# Fitting a minibinder to ribosomal protein S12

The binder covers a largely helical surface of 40S ribosomal protein S12, where leucines and alanines lie among charged side chains. All structures and binding effects described here come from computation, and none has been measured.

Target sequence: MDLMTALQLVMKKSSAHDGLVKGLREAAKAIEKHAAQLCVLAEDCDQPDYVKLVKALCAEHNVHLVTVPAAKTLGEWAGLCKIDSEGKARKVVGCSCVVVKDYGEESEGLNIVQEYVKSH

Starting binder, 90 residues: GEEEEEEEEELRELGPGFKDPQDRLLVLLYRLVMRSKSPREAAEKVIKRLRRFRRRHGDFDYDIRRIAIFIFRQRFGEEAEEVIDEVLRA

In silico complex, binder last:
Amino acid sequence: MDLMTALQLVMKKSSAHDGLVKGLREAAKAIEKHAAQLCVLAEDCDQPDYVKLVKALCAEHNVHLVTVPAAKTLGEWAGLCKIDSEGKARKVVGCSCVVVKDYGEESEGLNIVQEYVKSH
Amino acid sequence: GEEEEEEEEELRELGPGFKDPQDRLLVLLYRLVMRSKSPREAAEKVIKRLRRFRRRHGDFDYDIRRIAIFIFRQRFGEEAEEVIDEVLRA
């Protein structure tokens, strides 16, 4: 299982456990209150100050940071979309930052993500 | 006026990916503080921007001020303390 698939699984399980917060303001709040287990940041964010602020918050509060290629992918994984009758995501709203507050259930995906953040 | 033109330019620089105006505010505050050479200069700019935001969008989350304070401390260290109370009151 690769890292991106593992991360998607982790976010799915966290979302089911009401452990996912989305967007900069909610992410910053969770990080500052020491509620964040993981921060996920989209690489295609073209606002350097956005990226710098998120990184500074994570560094100050010792929150692990993982990046994904695209804000639309992150938005879809965070449920910022509509699912059609074929099970495909539609009207996806991009999301540049998501925080996991609670991983929910343990999984192979969680082990992979945790191993990655420990070594990077 | 000048305030409207300045705000329009700031929004254009941030792009269409920021739907929540409070998210855009946080990024603008970070930029303002990091570009400032002193806590006093930064506080004057930040307080002006916070007041403009309130006039245009109404109240904002109390956590915005806490994150602003974090940004001040990130930039200026202990010197940030000379302006913290003013930022909290804006």

The binder meets this surface mainly through its second and fourth helices and nearby loops. Target residues are always marked as such, and all others belong to the binder. Each design is compared with the working design, the best one so far.

## D20E, Q22E, S38T and Q74Y

Loop residue D20 forms a salt bridge with target R25, which Q22 in helix 2 also touches. S38 has no stable contact, and Q74 in helix 4 grazes target A56. Is predicted binding diminished by these mutations?

No, it is enhanced, and this becomes the working design. Y74 rests on target A56 and E60, E22 stays against target R25, and neither E20 nor T38 holds a contact. The larger ring plausibly covers more surface, though no single mutation can be credited.

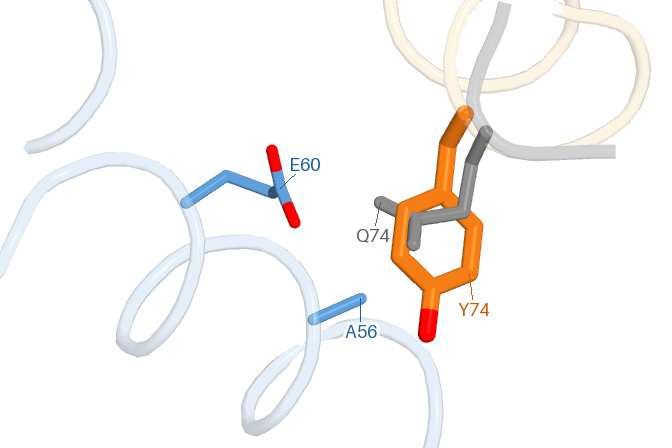
Q74Y beside target A56 and E60, with the old side chain gray, the new one orange and target residues blue. In every panel, a dashed line is a polar contact in that particular model; the text follows the consensus of the predictions, so the two can differ.

## R66Y and I71A

In helix 4, R66 pairs with the charge of target E32, and I71 lies against target L53. How do R66Y and I71A rate as modifications?

Very harmful to binding, by prediction. Y66 only brushes target E32, and A71 loses its contact. Giving up both a salt bridge and hydrophobic packing probably explains the drop.

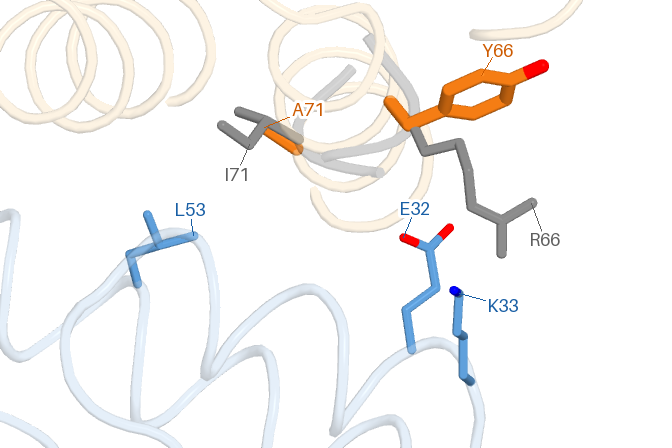
R66Y and I71A with target E32, K33 and L53.

## E22D and F70W

E22 touches target R25, while F70 in helix 4 sits against target A56, L57, E60 and H61. Is binding enhanced by E22D with F70W?

No, it is predicted to be greatly diminished. D22 gains a salt bridge to target R25, and W70 keeps its neighbors except target H61. Tryptophan may be too bulky, but these modest contact changes hardly explain the loss.

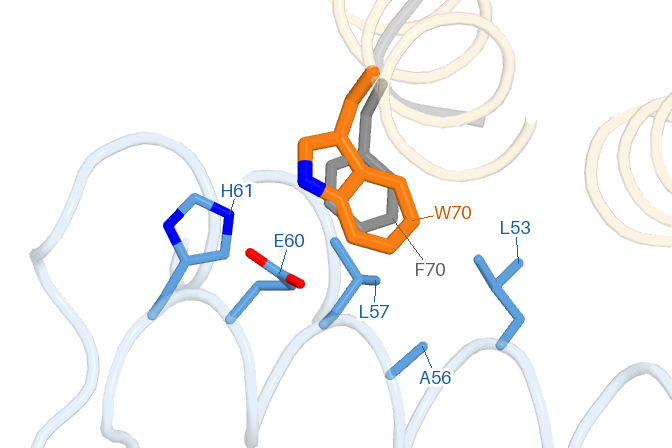
F70W with target L53, A56, L57, E60 and H61.

## L26R and F70Y

L26 in helix 2 leans on target L24 and R25, and F70 covers the patch around target L57. Is this variant predicted to bind more strongly?

No, it appears to bind far more weakly, and it cannot be placed reliably on the target. Arginine might be repelled by target R25, and tyrosine's hydroxyl could be costly to bury.

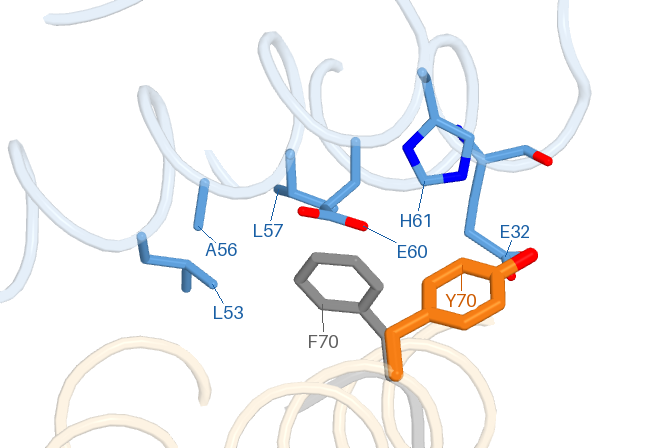
F70Y laid onto the earlier design's pose, with target E32, L53, A56, L57, E60 and H61.

## D23F and D63T

D23 in helix 2 touches target L24 and hydrogen-bonds to the backbone of target R25. D63 in helix 4 forms a salt bridge with target K29. What is the impact of replacing both?

Computed binding strength decreases sharply. F23 meets target L24 and Y50, and T63 still touches target K29, but both polar links vanish and the binder shifts. The aspartates may help fix its position.

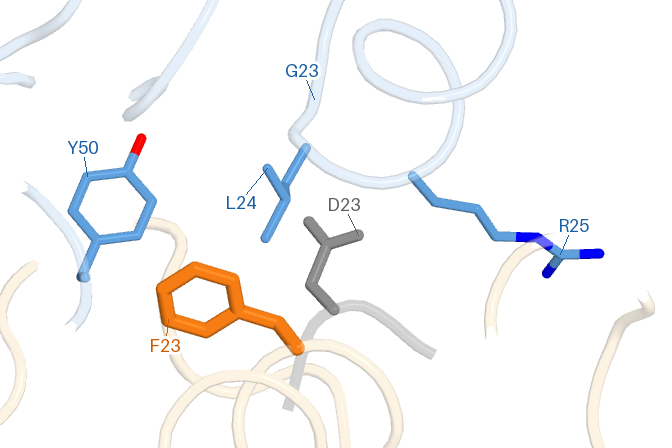
D23F with target G23, L24, R25 and Y50.

## F18I

In the working design, loop residue F18 makes no lasting contact with the target. Is the F18I variant a weaker or stronger partner?

Stronger, the prediction suggests, so the mutation is kept. I18 settles against target Q47 and Y50. Elsewhere, V27 reaches target Q47 and D63 gains a salt bridge to target R25. The smaller, branched side chain seems to fit this edge better than the ring.

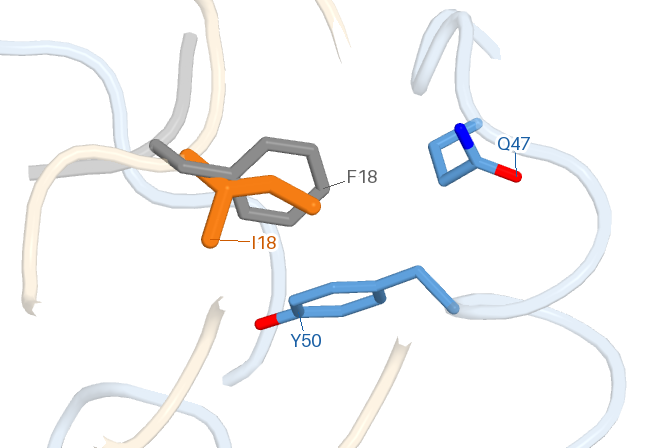
F18I with target Q47 and Y50.

## D23L, L26I, I71V and Y74H

D23 hydrogen-bonds to the backbone of target L24 and R25, and L26 touches both residues. I71 meets target L53, and Y74 covers target A56 and E60. Is binding diminished by these mutations?

Yes, the predicted loss is large, and no dependable bound arrangement emerges. Leucine's side chain cannot make aspartate's hydrogen bonds, which is one possible cause among several changes.

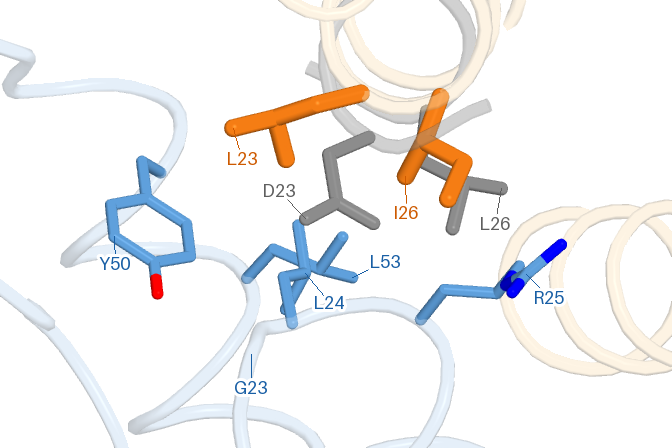
L26I and D23L with target G23, L24, R25, Y50 and L53.

## Y30H and F70Y

Y30 in helix 2 lies across target D49, K52 and L53, while F70 spans target L53, A56, L57, E60 and H61. How does this pair of mutations rate?

Most likely very harmful, with much weaker predicted binding and no trustworthy placement. Histidine may cover too little surface. F70Y again comes with another mutation, so its own cost is uncertain.

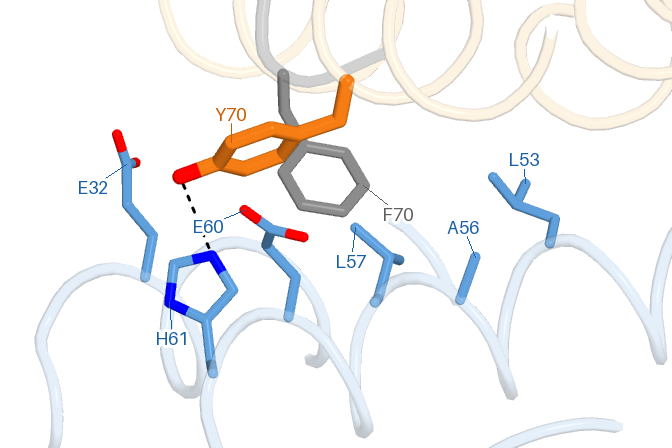
F70Y with target E32, L53, A56, L57, E60 and H61.

## L14V, D63S, I67S and Y74F

Loop residue L14 grazes target Q47. Along helix 4, D63 pairs with target R25 and K29, I67 touches target A28, and Y74 meets target A56 and E60. Do these mutations enhance binding?

No, modelled binding falls steeply. The binder repositions, with S63 hydrogen-bonded to target K52, S67 to target D49, F74 against target L24 and R25, and V14 near target E60. The serines may remove the charge and packing that orient helix 4.

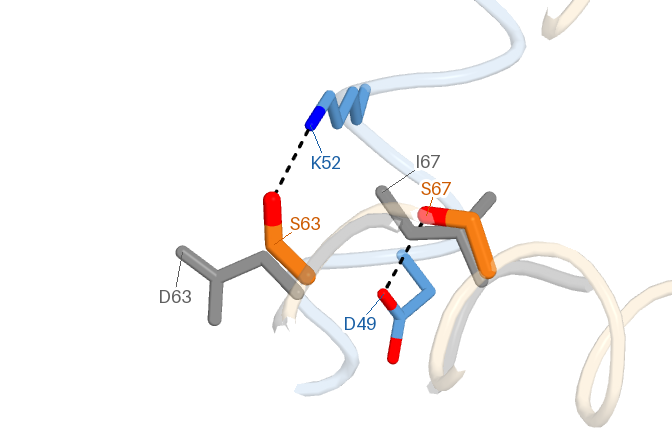
I67S and D63S with target D49 and K52, the old binder laid onto the new pose.

## E22M, L26I, R66K and F70H

E22 and L26 both touch target R25, R66 pairs with target E32, and F70 covers the patch around target L57. Is this variant predicted to bind more strongly?

No, apparently much more weakly. M22 and I26 retain their contacts, with I26 adding target L53, but K66 touches target E32 without a salt bridge. H70 hydrogen-bonds to target H61 and leaves the rest of the patch. One polar bond is probably poor compensation for these losses.

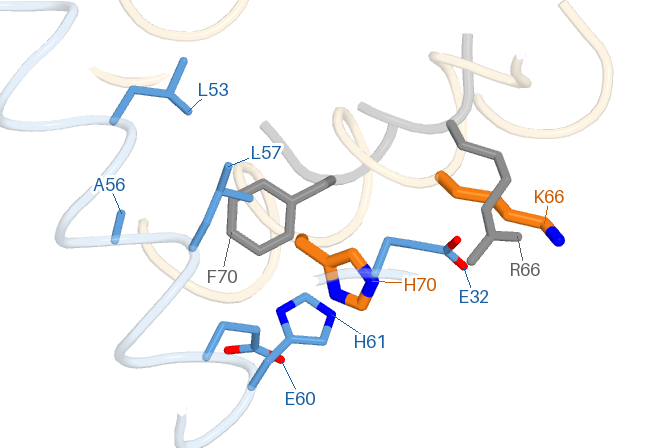
F70H and R66K with target E32, L53, A56, L57, E60 and H61.

## V27L and R66Q

V27 in helix 2 nestles against target Q47, D49 and Y50, and R66 has its salt bridge to target E32. How do V27L and R66Q affect binding?

Predicted strength decreases greatly. L27 loses target Q47, and neutral Q66 scarcely reaches target E32. Every replacement of R66 so far loses the salt bridge and fares badly, suggesting that it matters, although none is tested alone.

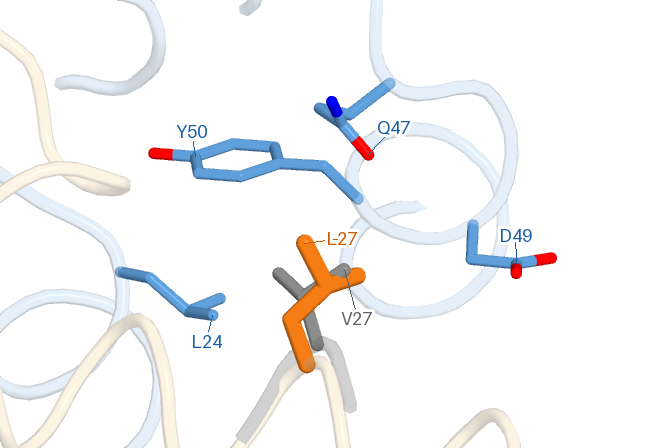
V27L with target L24, Q47, D49 and Y50.

## Y30K and D63W

Y30 covers target D49, K52 and L53, and D63 pairs with target R25 and K29. Do Y30K and D63W make a weaker or stronger partner?

A far weaker one is predicted, with no reliable bound structure. Lysine lacks the ring's flat surface, and tryptophan puts uncharged bulk beside positive residues, so either could be responsible.

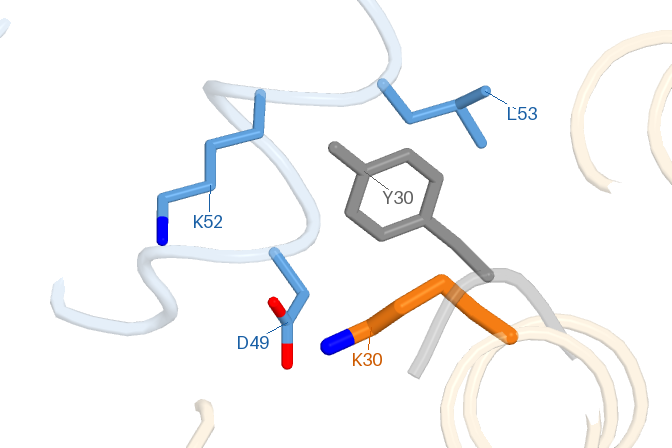
Y30K laid onto the earlier design's pose, with target D49, K52 and L53.

## R31Q

R31 in helix 2 makes a hydrogen bond to target Q47 and a salt bridge to target D49. Is binding diminished in the R31Q variant?

No, predicted binding is about the same, and the working design stays as it is. Q31 touches and hydrogen-bonds to target D49, while D63 loses its salt bridge to target R25. A positive charge at position 31 seems dispensable.

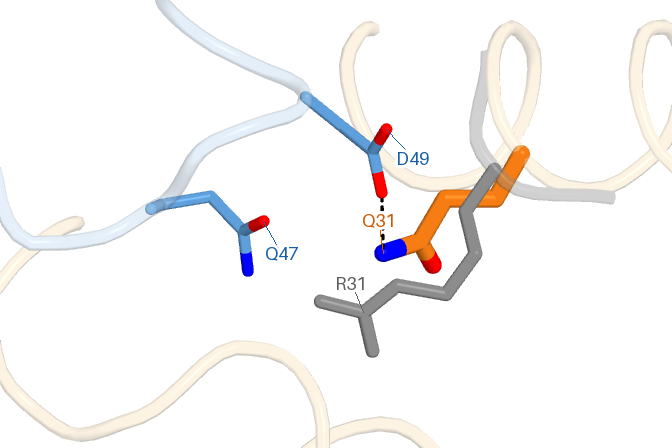
R31Q with target Q47 and D49.

## D23M, L26V, R31L and F70E

D23 and L26 engage target L24 and R25, R31 reaches target Q47 and D49, and F70 covers the patch around target L57. How do these mutations rate together?

They are expected to be very harmful, and the binder's position is left uncertain. Likely causes include the loss of D23's hydrogen bonds and a new negative charge among the target's leucines, close to target E60.

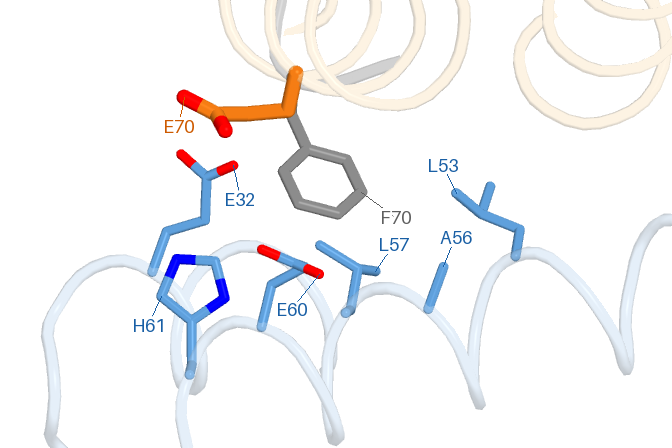
F70E laid onto the earlier design's pose, with target E32, L53, A56, L57, E60 and H61.

## R31Q and I67V

R31 links to target Q47 and D49, and I67 rests on target A28. Is binding enhanced by R31Q with I67V?

No, computed binding is essentially unaltered, and neither mutation is kept. Q31 again hydrogen-bonds to target D49, while V67 only skims target A28. As R31Q alone is neutral, shortening I67 to valine appears to cost little.

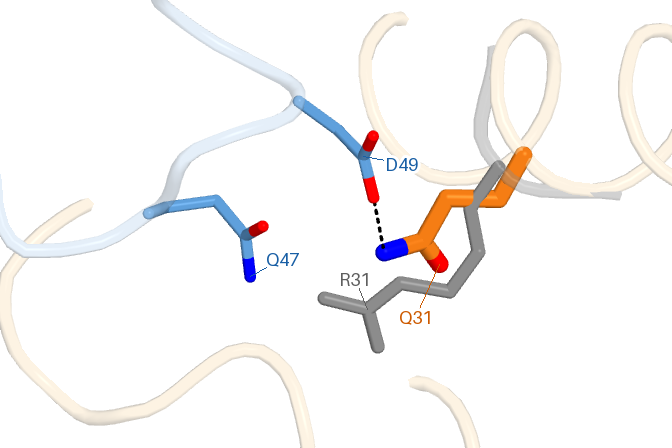
R31Q with target Q47 and D49.

## L14I and R31T

L14 lightly touches target Q47, and R31 bonds to target Q47 and D49. Is this variant predicted to bind more strongly?

No, it appears comparable and is not carried forward. The backbone of I14 hydrogen-bonds to target Q47, and T31 hydrogen-bonds to target D49. A small polar residue seems sufficient at position 31.

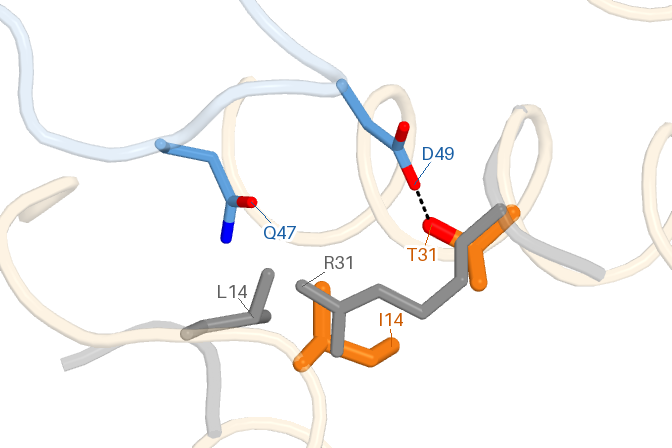
R31T and L14I with target Q47 and D49.

## L14G and F70I

L14 makes glancing contact with target Q47, and F70 spans target L53, A56, L57, E60 and H61. What is the impact of L14G with F70I?

Predicted binding strength increases, and both join the working design. The binder shifts, placing I70 against target E32, L57, E60 and H61. G14 holds no contact, but P16 now meets target A71 and G94, and K19 hydrogen-bonds to the backbone of target G94. In exchange, I18 leaves target Y50, L26 leaves target R25, and D23 loses its hydrogen bond to target L24.

Glycine may free the loop to reach new surface, while isoleucine keeps position 70 nonpolar and compact. Their contributions cannot be separated.

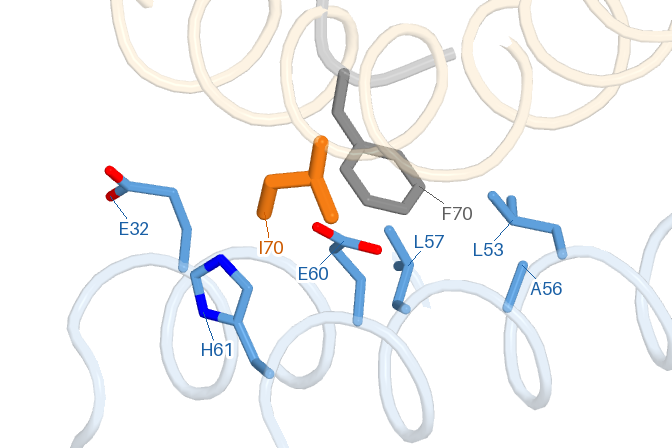
F70I with target E32, L53, A56, L57, E60 and H61.

## R73H

In the new working design, R73 in helix 4 lies against target E60. Is the R73H variant a weaker or stronger partner?

Much weaker, according to the prediction. H73 holds no contact, and the distant loop contacts of P16 and K19 disappear too. Arginine's reach and positive charge may steady the shifted arrangement.

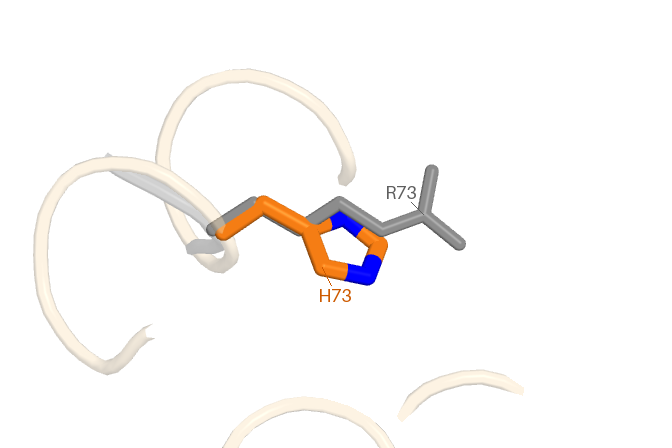
R73H, with the old binder laid onto the new pose.

## The resulting binder

The best design carries L14G, F18I, D20E, Q22E, S38T, F70I and Q74Y. Its interface is modelled with confidence, and it is predicted to bind far better than the starting binder.

Final sequence: GEEEEEEEEELREGGPGIKEPEDRLLVLLYRLVMRSKTPREAAEKVIKRLRRFRRRHGDFDYDIRRIAIIIFRYRFGEEAEEVIDEVLRA

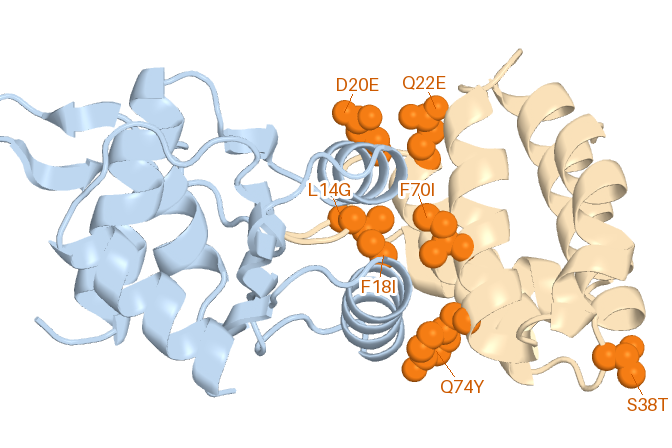
The whole final complex, with the target pale blue, the binder pale orange and side chains that differ from the start as orange spheres.

## What this target wants from a binder

The predictions favor a hydrophobic center, with L26, V27, Y30, I67, I70 and I71 covering target L24, A28, Y50, L53 and L57. Position 70 suits isoleucine or phenylalanine, and position 67 tolerates valine. Y74 extends the packing to target A56, while a loop carrying G14 and I18 reaches target Q47 and G94.

Around that center, they favor matched polar partners: D23 for the backbone of target R25, acidic residues at 22, 61 and 63 near target R25 and K29, R66 for target E32, and R73 beside target E60. Position 31 is forgiving, with arginine, glutamine and threonine all able to engage target D49.

They disfavor histidine at 73, nonpolar replacements for D23, the loss of Y30, D63 or R66, smaller residues at 71, and bulkier or more polar residues at 70. Only the first of these warnings rests on an isolated mutation. The others are inferred from designs with several changes.